# An antibody Fv against a bacterial cold-shock domain

The surface this antibody covers is a stretch of beta strands with exposed aromatic side chains, bordered by charged loops and short helical turns. It belongs to a bacterial protein containing a cold-shock domain (CSD). None of these binders has been made or tested: every structure and binding effect is a computed prediction.

Target: MKGKIKRLIRERGFGFITAEDDKEVFFHRSALAEEDFDALEEGTSVEFNLEEGPKGSRAVSVRVDS

Starting Fv: VH: EVQLLESGPGLVKPSQTLSLTCTVSGGSITSSYYDWSWIRQHPGKGLEWIGYIIIDIENVYNPSLKSRVAMSVDTSKNQFSLTLSSVTAADTAVYYCARVFGRLGYFDIWGQGTLVTVSS VL: DIQMTQSPSSLSASVGDRVTIACRASQSVRSFLNWYQQKPGKAPKLLIYAASNLQSGVPSRFSGSGSGTDFTLTISSVRPEDFATYFCQQAFAFPFTFGQGTKVDIK

Backbone model:
Amino acid sequence: MKGKIKRLIRERGFGFITAEDDKEVFFHRSALAEEDFDALEEGTSVEFNLEEGPKGSRAVSVRVDS
Amino acid sequence: EVQLLESGPGLVKPSQTLSLTCTVSGGSITSSYYDWSWIRQHPGKGLEWIGYIIIDIENVYNPSLKSRVAMSVDTSKNQFSLTLSSVTAADTAVYYCARVFGRLGYFDIWGQGTLVTVSS
Amino acid sequence: DIQMTQSPSSLSASVGDRVTIACRASQSVRSFLNWYQQKPGKAPKLLIYAASNLQSGVPSRFSGSGSGTDFTLTISSVRPEDFATYFCQQAFAFPFTFGQGTKVDIK
């Protein structure tokens, strides 16, 4: 699934992705495959998988596109 | 100074629900830096992370417990709570609440702990 | 889950000894590794966060090192108040996991 990083809450180690279906998806910094969370920028294009969480789906295996 | 204190019954019968509350004093439970966690320590054993709450955002539970665990927040009372359903003797432990520095995932303030015994 | 394995499980030391405790992760946790001290009947106390950063109020005889999978807690000259159990904890991935502990006893 593809999307763009919408917000980064750097002080708490998580962010949100606007997925290609316009849904907002939570991700924790541990969901990043290879990237440093502190080096990410809002608006970056990403690819990710969905995982079921207590409050709905969240993003895992998040990687920067190309 | 921020302090955390666990409260709740110390004895629970098998198959019942364990309920604990953590009261935060000396600071607000709502924070731009901190999340709130439950951790338990089995007798003579190591520590097990139960889960944590990112207030208004997400609850994250240990997969080993997630079908039985729920956590909630009452910001008006500056409290967060744990429930664990269908308990057995294996759930006998000292239960701690703790403050988490969210970015780095360390527990910098702990409650004193409360022993919960599951016994007939 | 990321397994955290400490070695040794216990050790004896005399006051003034250099003590080292190893912690190994089953996969890389980068520098998301924290250390705690626990005395009997007490809650754990944070010592080291993010592998090598000393928590405020912790004596400078404590230090941490390592990255990836292999980490070390060092007490440069152990004091009577340092006889306790020490735990490592990874914060790289959910669920957060702890090592089984290393008990440091007086010789």

Heavy-chain residues carry the prefix H:, light-chain residues carry L:, and unprefixed residues belong to the target. Numbering is sequential along each chain. Each mutant is built on the best design so far and compared with it.

1. Q: What is the predicted effect on binding of S to R at position H:32 with N to D at position H:59?

A: Positive. Both original residues only graze the target. In CDR-H1, H:R32 now lies against E11 and forms a salt bridge with it, while in CDR-H2, H:D59 rests on P54 and pairs with K55. Matching opposite charges probably helps, though either mutation could supply most of the gain. Both carry forward.

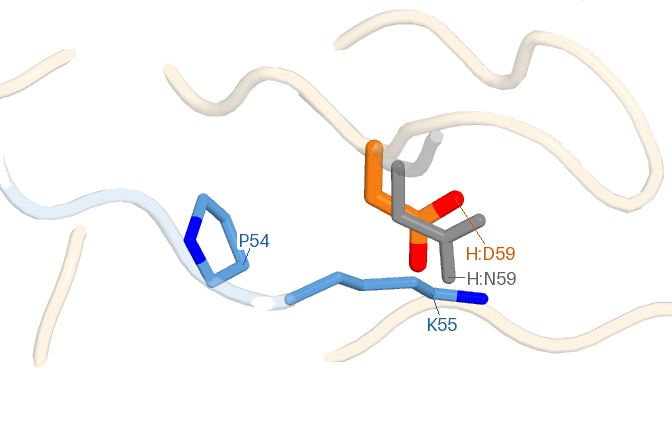
N to D at position H:59 beside P54 and K55, with the old side chain gray, the new one orange and target residues blue. Throughout, dashed lines are the polar contacts of just the one model drawn; some don't hold up in repeat predictions, and the text doesn't count them.

2. Q: True or false: Y to W at position H:33 with V to D at position H:60 would boost predicted affinity.

A: False; it goes down. Beforehand, H:Y33 leans on E11 and H:V60 just brushes R58. An aspartate near that arginine sounds attractive, but the mutant cannot be placed reliably on the target, so contacts offer no explanation. Neither mutation stays.

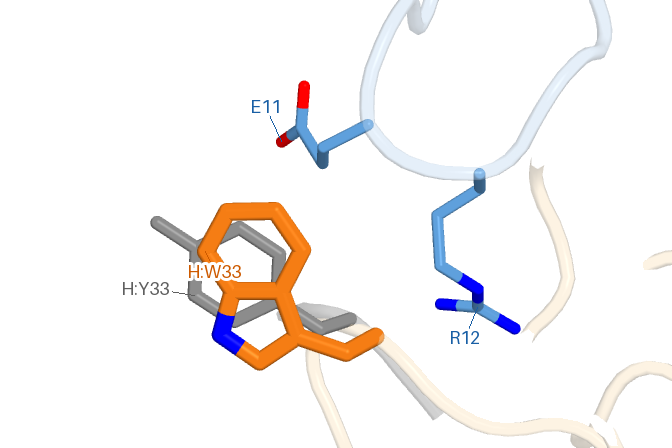
Y to W at position H:33, shown with E11 and R12.

3. Q: Is predicted binding diminished by Y to A at position H:33, I to F at position H:57 and E to Q at position H:58?

A: Yes, diminished. H:A33 scarcely reaches E11. H:F57 keeps F14 and F16 but loses the isoleucine's contact with F26, and neutral H:Q58 still meets F26 but gives up the salt bridge to R58. Elsewhere, H:S31 loses its backbone hydrogen bond to R12, and L:R30 parts from D36. Any of these losses could contribute, and the mutant is set aside.

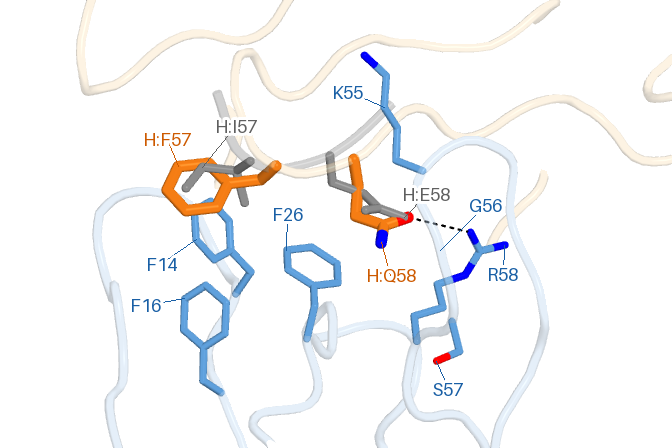
I to F at position H:57 and E to Q at position H:58, with target residues including F14, F16, F26 and R58.

4. Q: True or false: I to F at position H:54, F to Y at position L:32 and F to K at position L:94 would cost some predicted binding.

A: True, and the loss is large. The originals sit against F14 and F26 (H:I54), R29 (L:F32) and H28 (L:F94). No trustworthy complex emerges for the mutant. Crowding the aromatic patch or trading a ring for a charge might be responsible, but that is conjecture.

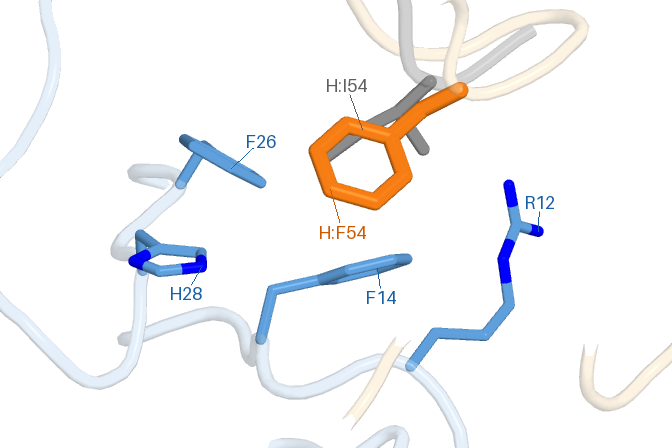
I to F at position H:54, among R12, F14, F26 and H28.

5. Q: Would you keep or drop the mutant with G to S at position H:102 and L to I at position H:104?

A: Drop it; predicted binding suffers. These CDR-H3 residues make only glancing contact, H:G102 with R12 and R29, and H:L104 with R29. The mutant's placement is uncertain, leaving the cause open. Even modest substitutions can change the shape a loop prefers.

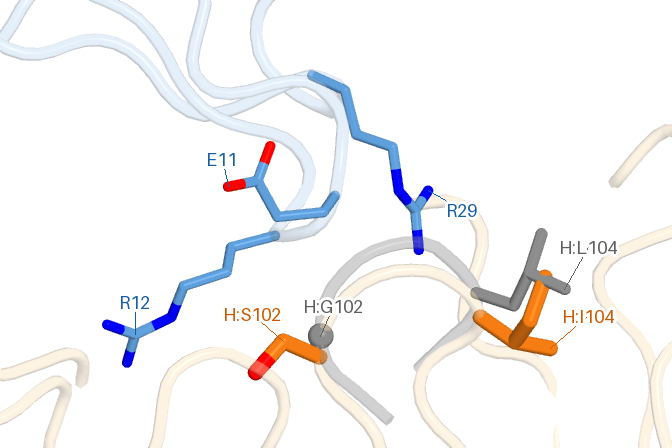
G to S at position H:102 and L to I at position H:104, with E11, R12 and R29.

6. Q: Where does D to Q at position H:35 with G to N at position H:102 land relative to the best design so far?

A: Far below it in predicted binding. H:D35 forms a salt bridge with R12 that glutamine cannot reproduce, and asparagine adds bulk near the same arginine. Both are plausible liabilities, but there is no dependable model of the complex to check them against.

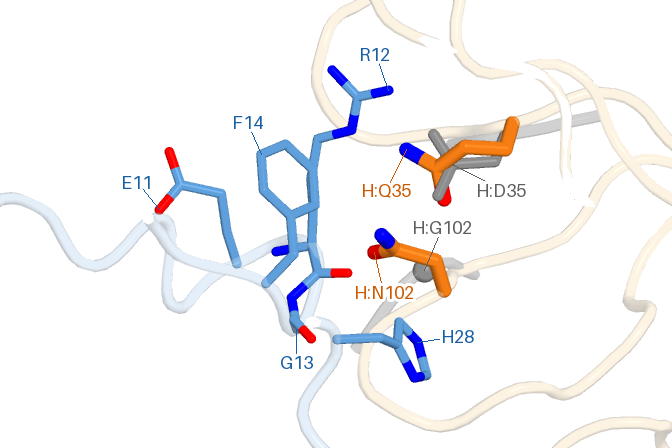
D to Q at position H:35 and G to N at position H:102, laid onto the earlier design's pose near R12, F14 and H28.

7. Q: What is the prediction for Y to G at position H:33 with G to S at position H:102?

A: Neutral. H:G33 gives up the tyrosine's contact with E11, while H:S102 settles against R12 and hydrogen-bonds to it. A backbone hydrogen bond to R12 appears at H:Y34 as the one at H:S31 disappears, and L:R30 no longer rests on D36. Gains and losses may cancel. Serine at H:102 is tolerated in this pairing, but the best design so far stays unchanged.

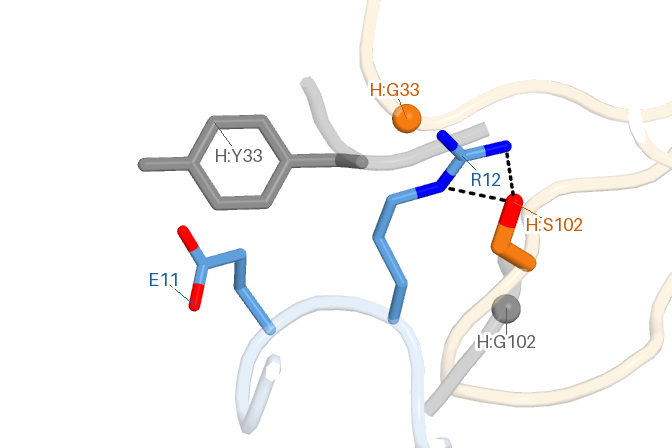
Y to G at position H:33 and G to S at position H:102, beside E11 and R12.

8. Q: True or false: I to L at position H:55 with I to Q at position H:57 would raise computed affinity.

A: False; it falls sharply. H:I55 hardly meets R12, whereas H:I57 nestles against F14, F16 and F26. A polar amide seems a poor match for those rings, making glutamine the likelier culprit, although the mutant has no reliable bound structure to confirm it.

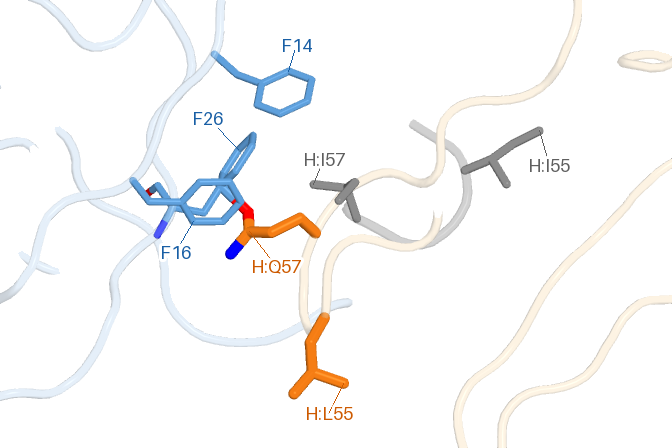
I to L at position H:55 and I to Q at position H:57, with F14, F16 and F26.

9. Q: Is modelled binding weakened by I to T at position H:54 with Y to D at position H:61?

A: Yes, greatly. H:I54 contacts F14 and F26, and H:Y61 covers P54. Both replacements are smaller and more polar, so they plausibly suit these nonpolar partners less well. The mutant's position on the target is unresolved, and the blame cannot be divided.

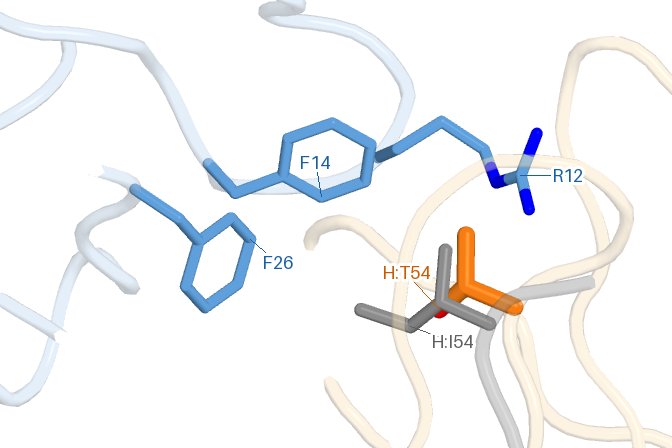
I to T at position H:54, shown with R12, F14 and F26.

10. Q: True or false: I to V at position H:55, E to D at position H:58 and V to F at position H:60 would sacrifice some predicted binding.

A: False; it gains a great deal. H:V55 remains marginal near R12, and the shorter H:D58 preserves both the F26 contact and the R58 salt bridge. The striking change is H:F60, whose ring reaches F26, H28 and R58 where valine only skimmed R58. Meanwhile, H:R103 gains a backbone-to-backbone hydrogen bond with E11, and H:I54 lets go of F26. The new ring is an appealing explanation, though it is never tried alone. All three mutations carry forward.

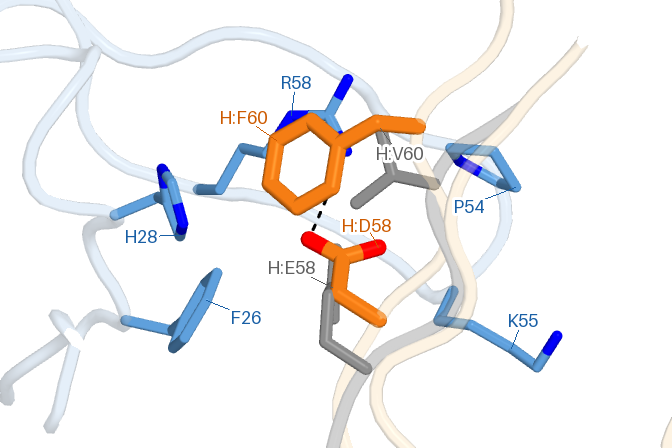
E to D at position H:58 and V to F at position H:60, with F26, H28, P54, K55 and R58.

11. Q: Would you keep or drop Y to H at position H:61 with A to I at position L:93?

A: Keep it; predicted binding improves. H:H61 rests on P54 as the tyrosine did. In CDR-L3, the larger L:I93 fits against S30, which alanine hardly reached, and neighboring L:F94 now meets S30 too. Fuller coverage of this helical turn may explain the gain, though histidine could also contribute. Both join the best design so far.

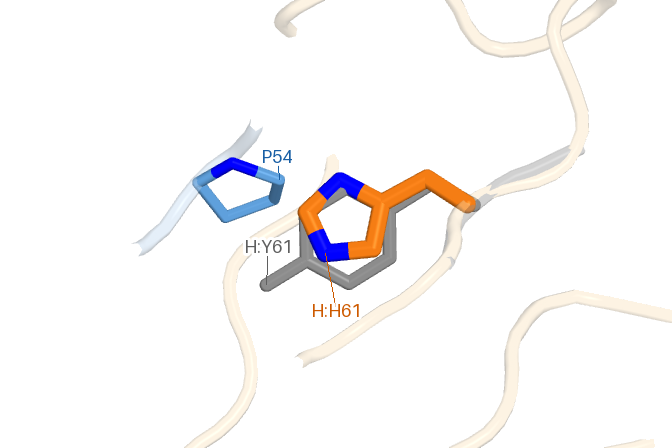
Y to H at position H:61, next to P54.

12. Q: Where does D to V at position H:58 with F to V at position L:92 stand against the best design so far?

A: Far below it, by prediction. H:V58 still touches F26 but cannot form a salt bridge with R58. L:V92 loses the backbone hydrogen bond to R29 and only grazes R29 and S30. L:R30 also stops resting on D36, and L:F94 on S30. Weakened contacts on both chains probably add up.

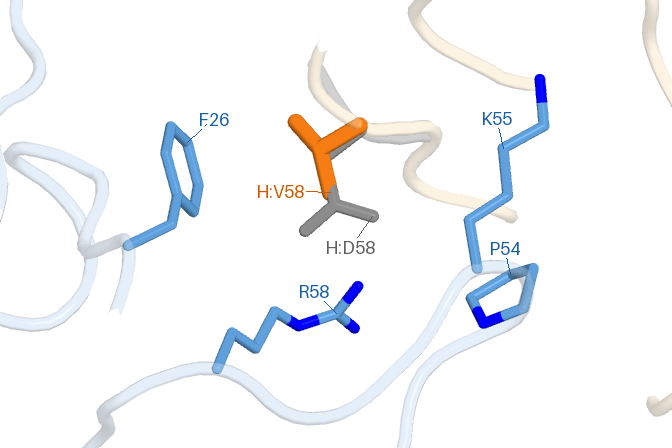
D to V at position H:58, with F26, P54, K55 and R58.

13. Q: What is the expected effect on binding of Y to G at position H:33 with F to L at position L:94?

A: Negative, and strongly so. H:G33 retains little contact with E11, and L:L94 keeps H28 but loses S30, as does L:I93. Backbone hydrogen bonds from H:S31 to R12 and H:R103 to E11 vanish. A new hydrogen bond from H:Y52 to H28 and contact between H:R103 and R12 apparently fail to compensate. Mutant 7 tolerated this glycine, which casts suspicion on leucine, but it had H:S102 and a different background.

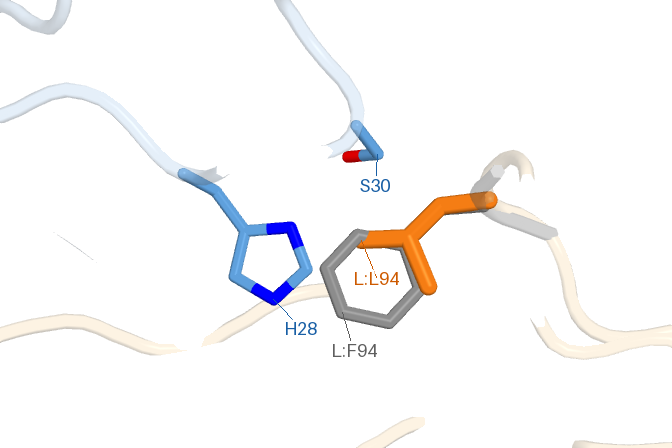
F to L at position L:94, beside H28 and S30.

14. Q: True or false: Y to L at position H:33, F to H at position L:32 and F to R at position L:96 would improve predicted affinity.

A: False; it drops steeply. H:Y33 originally meets E11, L:F32 lies against R29, and L:F96 sits at the fringe of R29. An arginine introduced there might repel R29, but the bound arrangement is too uncertain to show a cause.

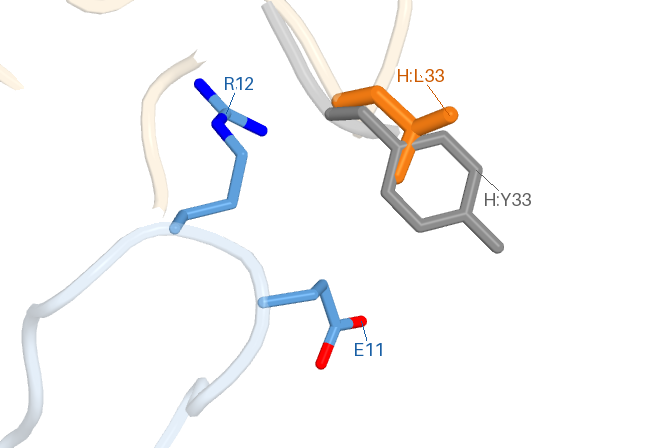
Y to L at position H:33, laid onto the earlier design's pose with E11 and R12.

15. Q: Is predicted binding reduced by D to M at position H:58 with R to I at position H:103?

A: Yes, severely. H:M58 keeps F26 but forfeits the R58 salt bridge. H:I103 retains the backbone hydrogen bond to R29 and picks up F37, yet loses the arginine's contact and backbone bond with E11. H:R32 moves closer against E11, while H:D59 leaves P54 and L:F94 leaves S30. The added nonpolar contact seems a poor trade for the polar ones.

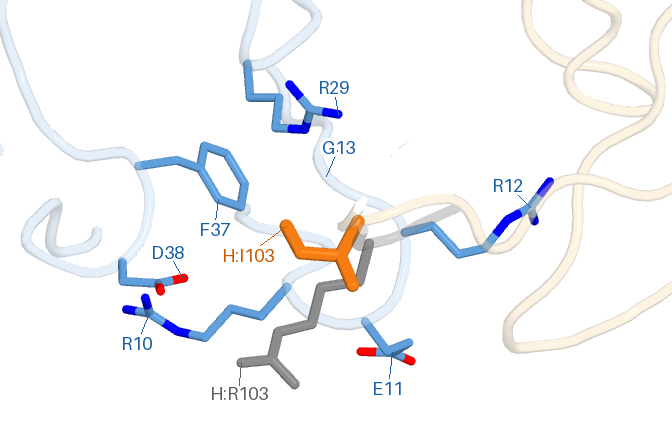
R to I at position H:103, with target residues including E11, R12, R29, F37 and D38.

The overall best is mutant 11, which combines the mutations from mutants 1, 10 and 11. It has a confidently modelled interface and is predicted to bind far better than the starting Fv.

Final Fv: VH: EVQLLESGPGLVKPSQTLSLTCTVSGGSITSRYYDWSWIRQHPGKGLEWIGYIIVDIDDFHNPSLKSRVAMSVDTSKNQFSLTLSSVTAADTAVYYCARVFGRLGYFDIWGQGTLVTVSS VL: DIQMTQSPSSLSASVGDRVTIACRASQSVRSFLNWYQQKPGKAPKLLIYAASNLQSGVPSRFSGSGSGTDFTLTISSVRPEDFATYFCQQAFIFPFTFGQGTKVDIK

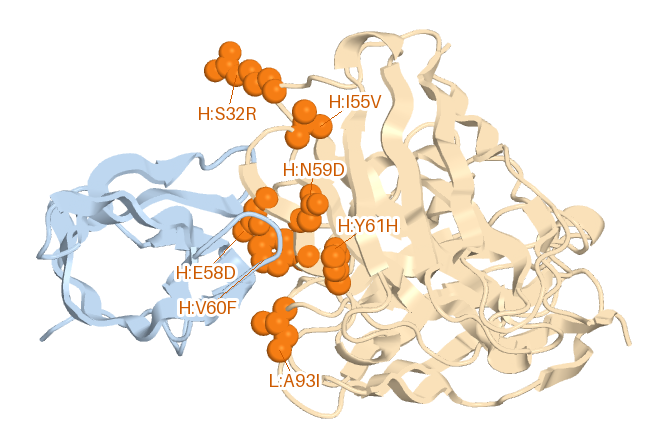
The whole final complex, with the target pale blue, the binder pale orange and side chains that differ from the start as orange spheres.

So what does this target want? Because the mutations come in groups, individual preferences remain inferences. On the aromatic strands, the predictions favor isoleucine at H:54 and H:57, against F14 and F26, and phenylalanine at H:60, spanning F26, H28 and R58. Around that patch they favor complementary charges: H:R32 for E11, H:D35 for R12, H:D58 for R58, H:D59 for K55 and L:R30 for D36. A ring at H:61 covers P54.

Near the helical turn, the favored arrangement puts L:F32 against R29, L:I93 against S30, and L:F94 across H28 and S30. H:R103 contacts E11 and, with L:A91 and L:F92, holds R29 through backbone hydrogen bonds.

The predictions argue against removing the acid at H:58, putting polar or bulkier side chains at H:54 or H:57, and replacing the rings at L:32 or L:94. Tyrosine remains the safer choice at H:33, where a replacement breaks even only when glycine is paired with H:S102.